# Shaping a nanobody against a plasmid stabilization protein

The target is a plasmid stabilization protein from Bacillota: MKYLLRYTPEAARDMMDVWDGVYEASKDYDTADKYVDELRELIADKKQFPFSGVMVKYRGLFTGFYAVRYKKYFAFYRVRGNNIEVVRIIMAKRDFMKILFGDAED

The starting binder is a nanobody (VHH): EVQLVESGGGLVQAGGSLRLFCAASGFTVSGKNMAWLRQAPGKRREWVADISSDDITNYADSVKDRFTISRDNAKNTVSLQMNSLKPEDTAIYFCARLLFPVSLLLGPVELIVLYWGQGTQVTVSS

This is the structural model for those sequences.
């Protein structure tokens, strides 16, 4: 099956935040570009093996989301038909369950 | 310093042609997602065409088969050839660098523009 890769509006904005963060740390457009390009390439590799990501579970149940890690970030995606939909890109140290599902256990 | 400067706008009769140019400085257009956007009076800025990092082109339905986006890596420019112009094409045209090509976005398109230029006016008279 041939898979197509798509980003939700939320994931696209998340990627802009990644770009901004790398730019602010480096003050270099090329560094920010390279970082985001590598992240996008890692995500695009899932077109070959869409179910190879880490299964995201909530209270023991598969949520339908997979995760792939690139450096400080997780990219979360789901498979709907022949589409791979990237839904969020979140720093690994953050409470991604709260961000993904609004589960506020502060 | 990153800069995009548009040129080639002007007044043209309906059915005519115009070629817009976008000169980039501070970065190379090669391998980047580049786009043309436009804004007509009283309307929201809309996507017209984009060329992806691997030179895949896409067009809004309203300009498909009339407009051609291209990249010149040697001159570090992006251009928009506009043929069979209509009064509805009257707008300020902006060159922009996108984070994503439109083809990778799901649902209603919300472009993530890293930066854009000042724009060039295109006016198509009947």
């Amino acid at each position: 099956m041939k898979y197509l890769l798509r980003y939700t509006p939320e994931a696209a904005r998340d990627m802009m935040d990644v770009w901004d963060g790398v730019y602010e740390a480096s003050k270099d457009y090329d560094t920010a570009d390279k970082y985001v390009d590598e992240l996008r390439e890692l995500i695009a590799d899932k077109k070959q093996f869409p179910f190879s990501g880490v299964m995201v579970k909530y209270r023991g149940l598969f949520t339908g989301f997979y995760a792939v890690r690139y450096k400080k970030y997780f990219a979360f995606y789901r498979v709907r038909g022949n589409n791979i939909e990237v839904v969020r890109i979140i720093m690994a140290k953050r409470d991604f369950m709260k961000i993904l599902f609004g589960d506020a256990e502060d | 310093e990153v800069q995009l400067v548009e040129s080639g706008g002007g007044l043209v009769q309906a059915g005519g042609s115009l070629r817009l140019f976008c000169a980039a400085s501070g970065f190379t257009v090669s391998g980047k997602n580049m786009a043309w956007l436009r804004q007509a009076p009283g309307k929201r800025r809309e996507w017209v065409a984009d060329i992806s990092s691997d030179d895949i082109t896409n067009y809004a339905d309203s300009v498909k088969d009339r407009f051609t986006i291209s990249r010149d890596n040697a001159k570090n420019t992006v251009s928009l050839q506009m043929n069979s112009l209509k009064p509805e094409d009257t707008a300020i045209y902006f060159c922009a660098r996108l984070l994503f090509p439109v083809s990778l976005l799901l649902g209603p398109v919300e472009l993530i523009v890293l930066y854009w230029g000042q724009g060039t006016q295109v006016t198509v008279s009947s």

Numbering runs sequentially along each chain, without an antibody scheme. The site on the target joins a strand (L5, R6, Y7) and the loop residue T8 to a helical surface. There P9, A12, M15, M16, W19 and V36 offer nonpolar contact, alongside the charged D33 and R40.

The binder engages mainly through its CDR3 loop. Its S103, L104 and L106 hydrogen-bond along the strand, while L99, F100, I112 and L114 cover the nonpolar surface. Binder R97 forms a salt bridge with target D33, and framework V2 rests on target Y29.

Structures and binding changes alike are computed for each variant, not measured. Each trial makes one or more swaps in the best design so far, called the reference.

## Trial 1

Is E110Q likely to make the binder stickier toward the target? No, binding is likely unchanged, and the starting design remains the reference.

This CDR3 position only grazes target P9, whether it holds glutamate or glutamine. The swap removes a negative charge while keeping the shape, which suggests that the charge contributes little here.

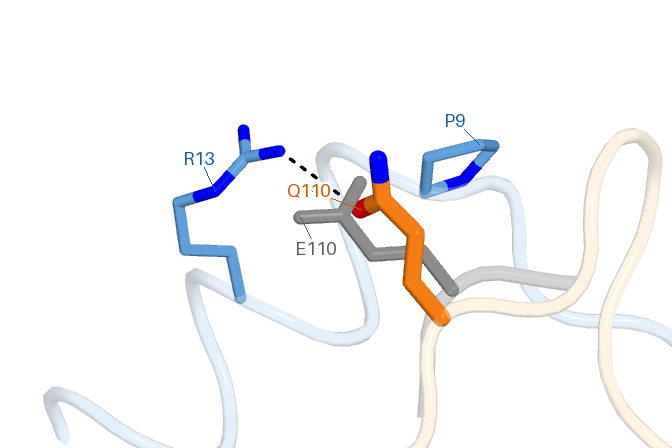
E110Q near target P9 and R13, with the old side chain gray, the new one orange and target residues blue. Each close-up shows one of several predicted models, with close polar atoms joined by dashes; the text follows the consensus of the predictions, so the two can differ.

## Trial 2

Might the F100W+S103G variant be expected to bind more poorly? Yes, poorer binding is expected, and neither swap is kept.

In the reference, binder F100 sits against target Y7, A12, M15 and R40, and binder S103 makes a backbone hydrogen bond to target R6. The variant cannot be placed reliably on the target. Tryptophan may be too bulky, or glycine may loosen the loop, but their effects cannot be separated.

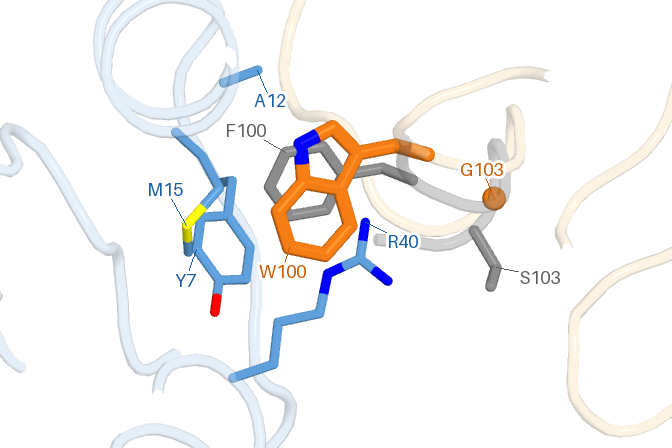
F100W+S103G, with target Y7, A12, M15 and R40.

## Trial 3

Should the I112Y variant bind worse than the reference? No, it is predicted to bind better, and it becomes the new reference.

The CDR3 isoleucine lies against target A12 and M16. Tyrosine keeps A12, reaches T8 and P9, and hydrogen-bonds to the backbone of Y7. Elsewhere, binder L99 gains contact with target W19. The loop as a whole may fit better, though the contacts do not say which change matters.

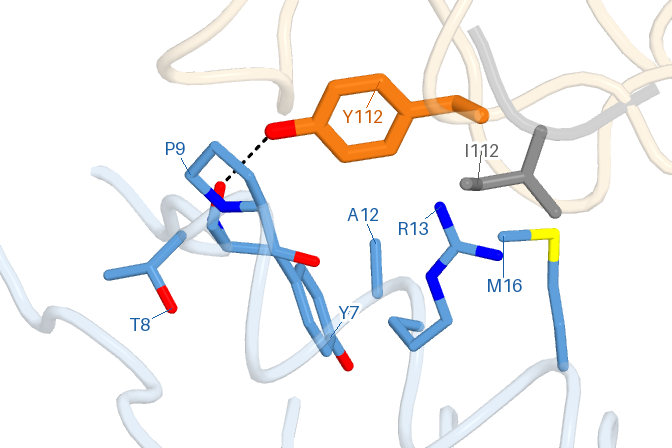
I112Y, with target Y7, T8, P9, A12, R13 and M16.

## Trial 4

Is L99F+L111V likely to tighten the binder's hold? No, the predicted hold is far weaker, so both CDR3 leucines stay.

Binder L99 nestles among target M15, M16 and W19 and makes a backbone hydrogen bond to R40, whereas binder L111 only brushes target P9 and M16. No dependable arrangement emerges for the variant. A rigid ring crowding the space around position 99 is a plausible cause, but the valine could share the blame.

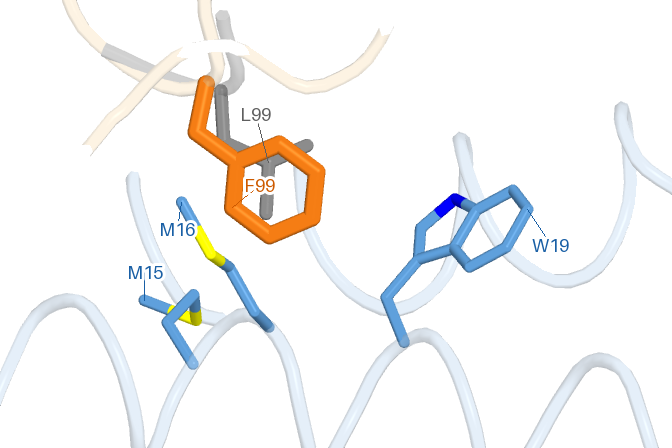
L99F, with target M15, M16 and W19.

## Trial 5

Might Y112F be expected to weaken binding? No, the computed binding is similar, and the reference keeps its tyrosine.

Removing the hydroxyl removes the hydrogen bond to the backbone of target Y7. The ring still covers target T8, P9 and A12, and binder L114 picks up contact with target M16. That hydrogen bond therefore seems dispensable.

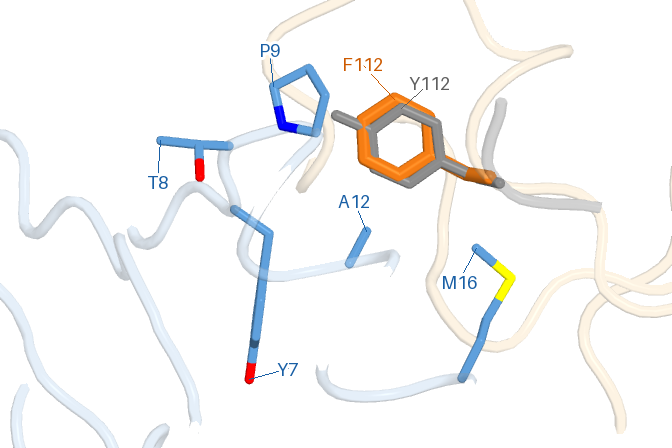
Y112F, with target Y7, T8, P9, A12 and M16.

## Trial 6

Should L99D+Y112I bind less well than the reference? Yes, it is predicted to bind worse, and the pair is dropped.

Aspartate puts a charge where binder L99 meets the nonpolar target residues M15, M16 and W19, and burying a charge is generally costly. Isoleucine also undoes the earlier gain at 112, taking away the ring that lies over target T8 and P9. Either could hurt, and the modelled complex is too uncertain to show new contacts.

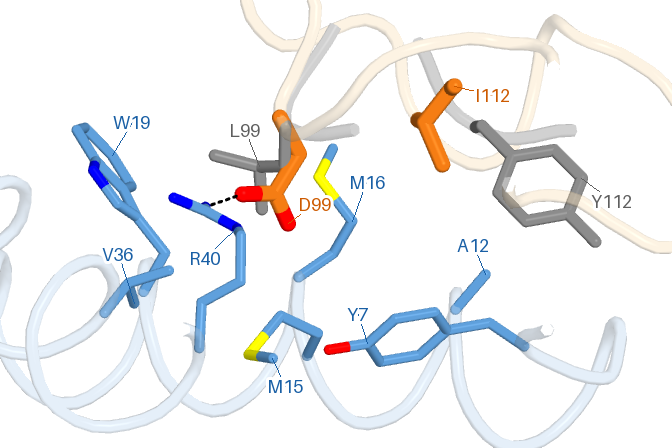
L99D+Y112I, with target Y7, A12, M15, M16, W19, V36 and R40.

## Trial 7

Is N33Q likely to make the binder stickier? No, the prediction is about the same, so the swap is not kept.

Binder N33, in CDR1, makes only glancing contact with target R40. Glutamine carries the same amide on a longer arm and finds no lasting partner. There appears to be little to lose here.

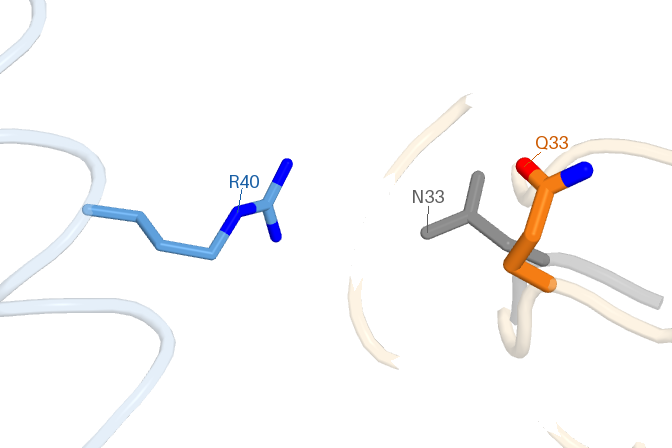
N33Q, with target R40.

## Trial 8

Might the Y112R variant bind more poorly? Yes, poorer binding is expected, and tyrosine stays.

The swap replaces a ring lying on target T8, P9 and A12 with a long, charged side chain, and the binder's position becomes uncertain. This largely nonpolar patch probably offers little to repay arginine for the water it would have to shed.

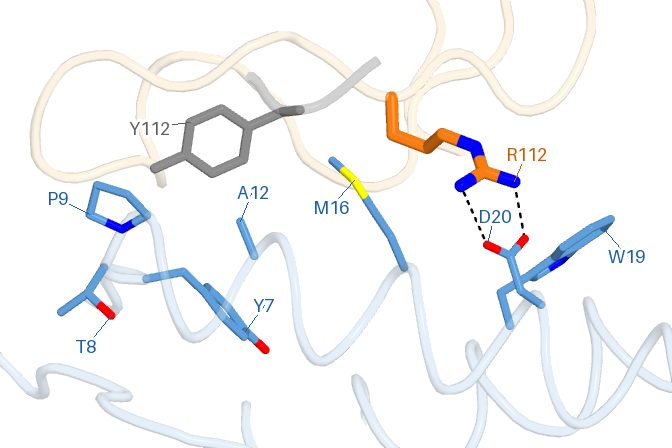
Y112R, with target Y7, T8, P9, A12, M16, W19 and D20.

## Trial 9

Should G107L bind worse than the reference? Yes, its predicted binding is worse, so glycine is retained.

Binder G107 just skims target P9 and directly follows L106, which pairs with the target strand. With leucine there, no trustworthy placement emerges. The slight original contact does not explain the loss; perhaps CDR3 needs glycine's backbone freedom or lacks room for a side chain.

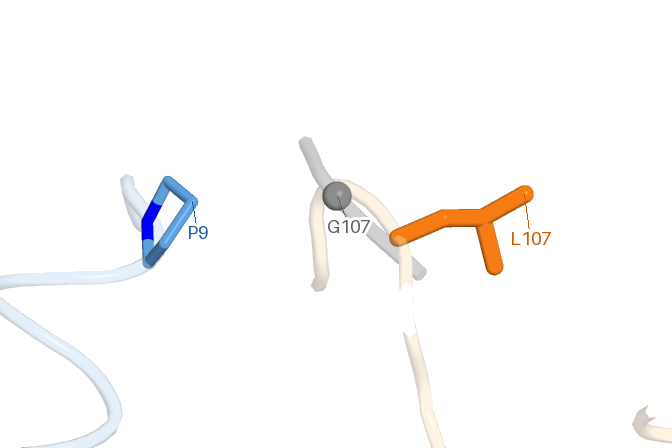
G107L, with target P9.

## Trial 10

Is L106Y likely to strengthen the binder's grip? No, the grip is expected to weaken, and the reference stands.

Binder L106 lies against target R6, Y7, T8 and E85, and its backbone hydrogen-bonds to that of Y7. Tyrosine still touches R6, Y7 and T8 and adds a hydrogen bond to E85, but the backbone pairing disappears. The larger side chain may pull the loop out of line with the strand, at a cost the new bond does not cover.

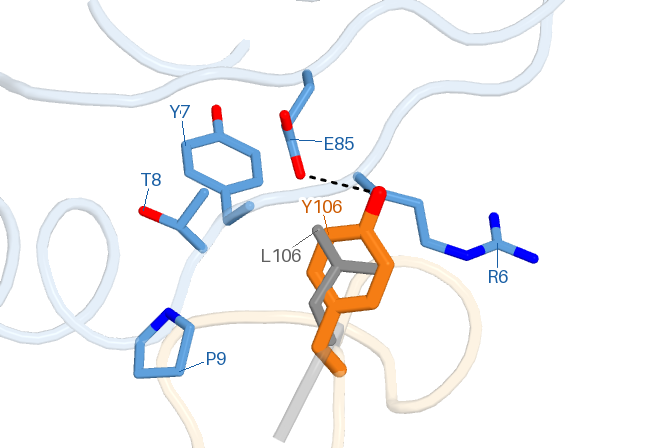
L106Y, with target R6, Y7, T8, P9 and E85.

## Trial 11

Might the L104S variant be expected to bind more poorly? No, it is predicted to bind better, and L104S joins I112Y in the reference.

Serine gives up the leucine's side-chain contacts with target L5 and Y7 but preserves the backbone pairing with Y7. Binder L114 also gains contact with target M16. The backbone seems to do the important work at 104, and a small polar side chain may let CDR3 settle more comfortably.

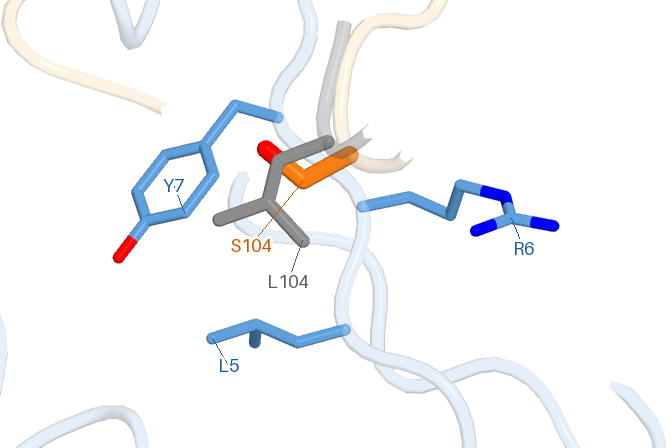
L104S, with target L5, R6 and Y7.

## Trial 12

With serine now at binder position 104, should Y112F bind worse than the reference? No, predicted binding is about the same, and tyrosine remains.

Phenylalanine loses both the hydrogen bond and the packing with target Y7, while holding on to T8, P9 and A12. The hydroxyl looks optional in this setting too.

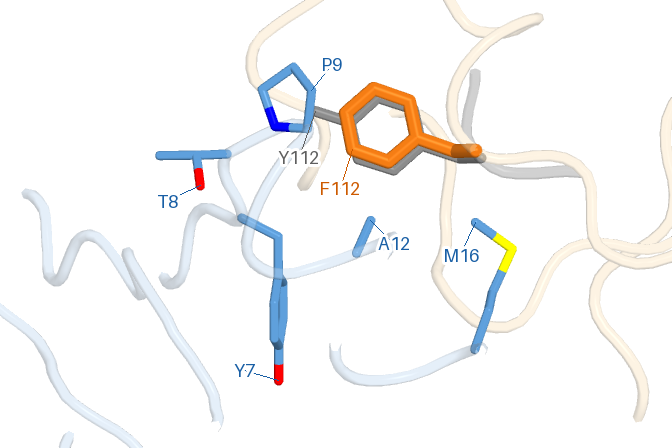
Y112F, with target Y7, T8, P9, A12 and M16.

## Trial 13

Is S104G+Y112I likely to make the binder stickier? No, it is predicted to be far less sticky, and both swaps are discarded.

In the reference, binder S104 pairs with the backbone of target Y7, and binder Y112 touches target Y7, T8, P9 and A12. The variant yields no reliable complex. Glycine can make the same backbone bond, but its flexibility may unsettle the pairing just as the ring at 112 is lost. Neither swap can be singled out.

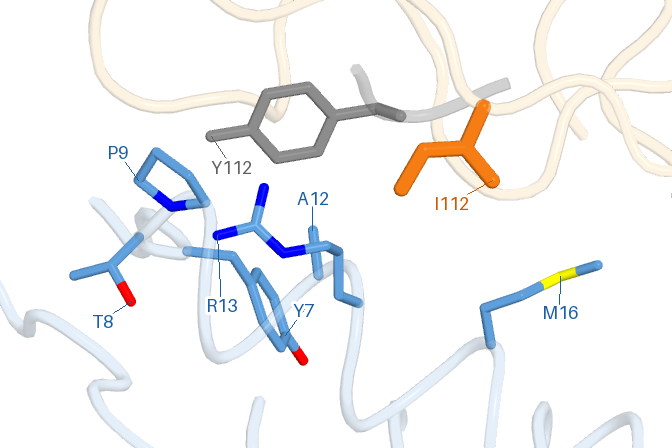
Y112I, with target Y7, T8, P9, A12, R13 and M16.

## Trial 14

Might K32N be expected to weaken binding? Yes, weaker binding is expected, so lysine stays.

Binder K32, in CDR1, scarcely reaches target D33, and asparagine makes no persistent contact. Binder L99 also loses its contact with target V36. Opposite charges attract without close packing, so the lysine may help more than its faint contact suggests.

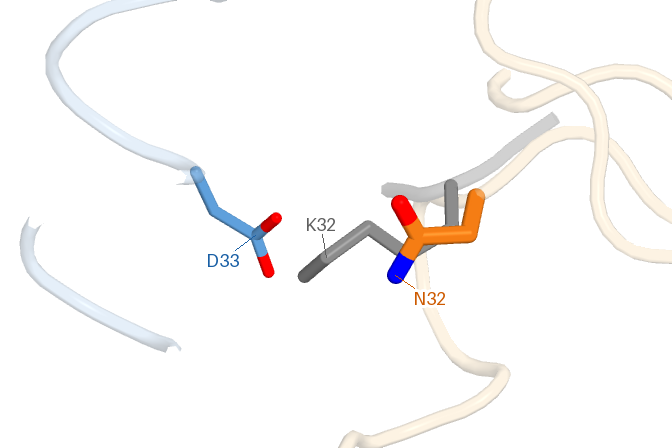
K32N, with target D33.

## Trial 15

Should the S53L+R97A variant bind worse than the reference? Yes, it is predicted to bind far worse, and it is set aside.

Binder position 53, in CDR2, has no stable contact with the target before or after. In CDR3, alanine at 97 abolishes the salt bridge to target D33. Binder L99 also loses target V36, while binder L114 and Y115 both lose target W19. The salt bridge probably helps seat the loop, although an indirect effect of S53L cannot be excluded.

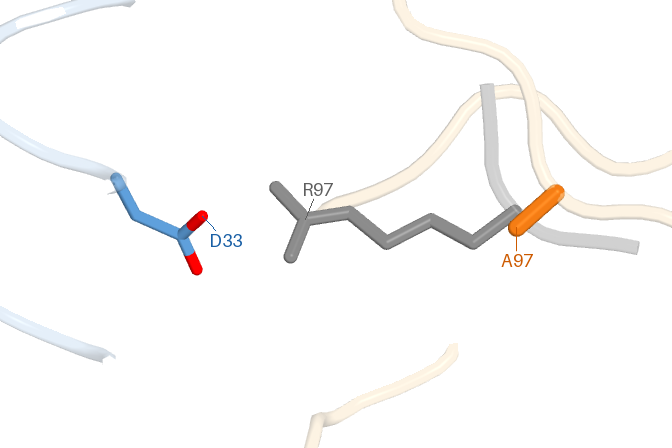
R97A, with target D33.

## Trial 16

Is Y112V likely to tighten binding? No, the modelled binding is about unchanged, and the reference is kept.

Valine gives up the tyrosine's hydrogen bond and its packing across target Y7, T8, P9 and A12, and merely brushes A12 and M16. Binder S104 gains packing against target Y7, while binder L106 loses target T8. The contacts do not readily explain this tolerance, but a ring at 112 appears unnecessary in the loop carrying S104.

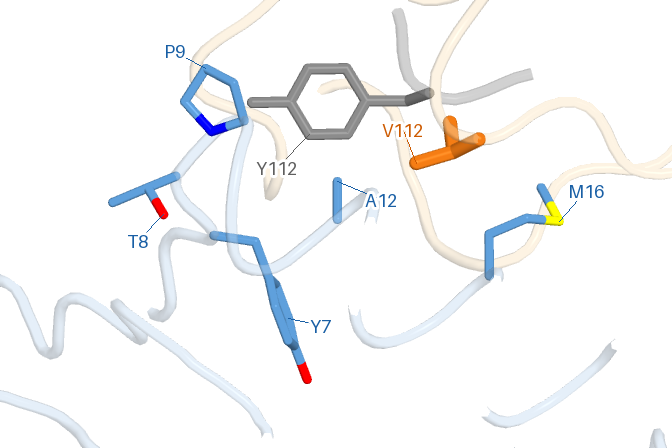
Y112V, with target Y7, T8, P9, A12 and M16.

## Trial 17

Might the F100L+S103Q variant be expected to bind more poorly? No, better binding is predicted, and both swaps enter the reference.

Leucine meets the same target residues as phenylalanine, namely Y7, A12, M15 and R40, and glutamine keeps the backbone hydrogen bond to target R6. Binder S104 gains packing against target Y7. Meanwhile binder L111 loses target P9, and binder Y112 loses target T8 and its hydrogen bond to Y7. The smaller leucine may fit more easily, but the contacts give no clear reason, and the credit belongs to the pair.

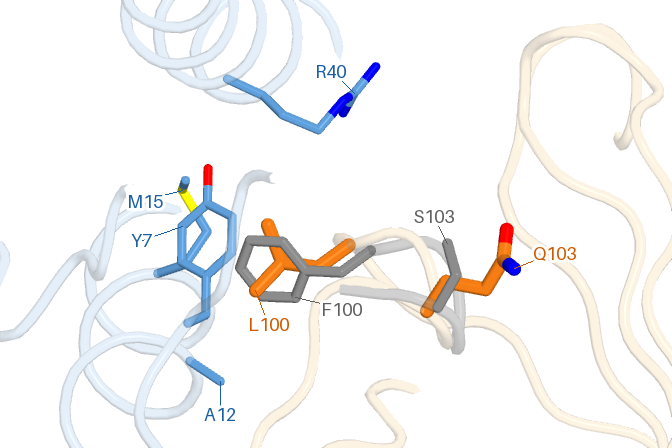
F100L+S103Q, with target Y7, A12, M15 and R40.

## What does this target want from a binder?

The best design overall carries F100L+S103Q+L104S+I112Y: EVQLVESGGGLVQAGGSLRLFCAASGFTVSGKNMAWLRQAPGKRREWVADISSDDITNYADSVKDRFTISRDNAKNTVSLQMNSLKPEDTAIYFCARLLLPVQSLLGPVELYVLYWGQGTQVTVSS

It is predicted to bind far better than the starting design, with moderate confidence in the modelled interface.

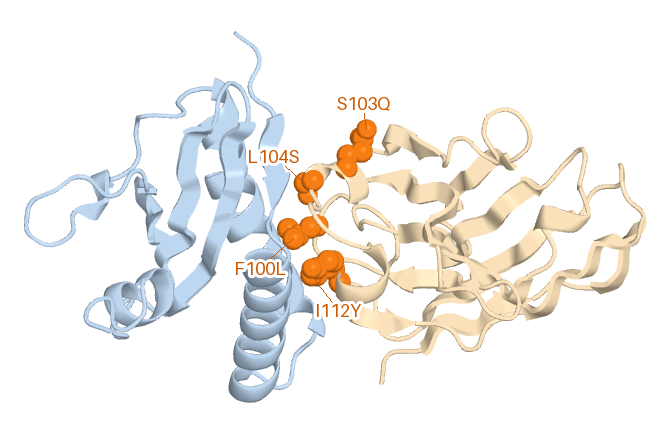
The whole final complex, with the target pale blue, the binder pale orange and side chains that differ from the start as orange spheres.

The predictions favor a CDR3 that runs along the target strand, with binder 103 making a backbone hydrogen bond to target R6, and binder 104 and 106 pairing with the backbone of target Y7. Serine is preferred over leucine at 104, leucine over tyrosine at 106, and glycine over leucine at 107.

On the helical surface, they favor medium-sized nonpolar side chains. Binder L99 covers target M15, M16, W19 and V36, while binder L100, favored together with Q103, covers target Y7, A12, M15 and R40. Binder L114 and Y115 rest on target W19, and binder V2 on target Y29. At binder 112, tyrosine improves on isoleucine, yet phenylalanine does about as well as tyrosine, as does valine once S104 is present. Near target D33, the predictions favor keeping the binder's positive charges, R97 and K32.

They argue against arginine at 112 and against trading backbone pairing for a side-chain hydrogen bond. More tentatively, since these swaps come only in pairs, they disfavor alanine at 97, a ring or a negative charge at 99, tryptophan at 100, and glycine at 103 or 104.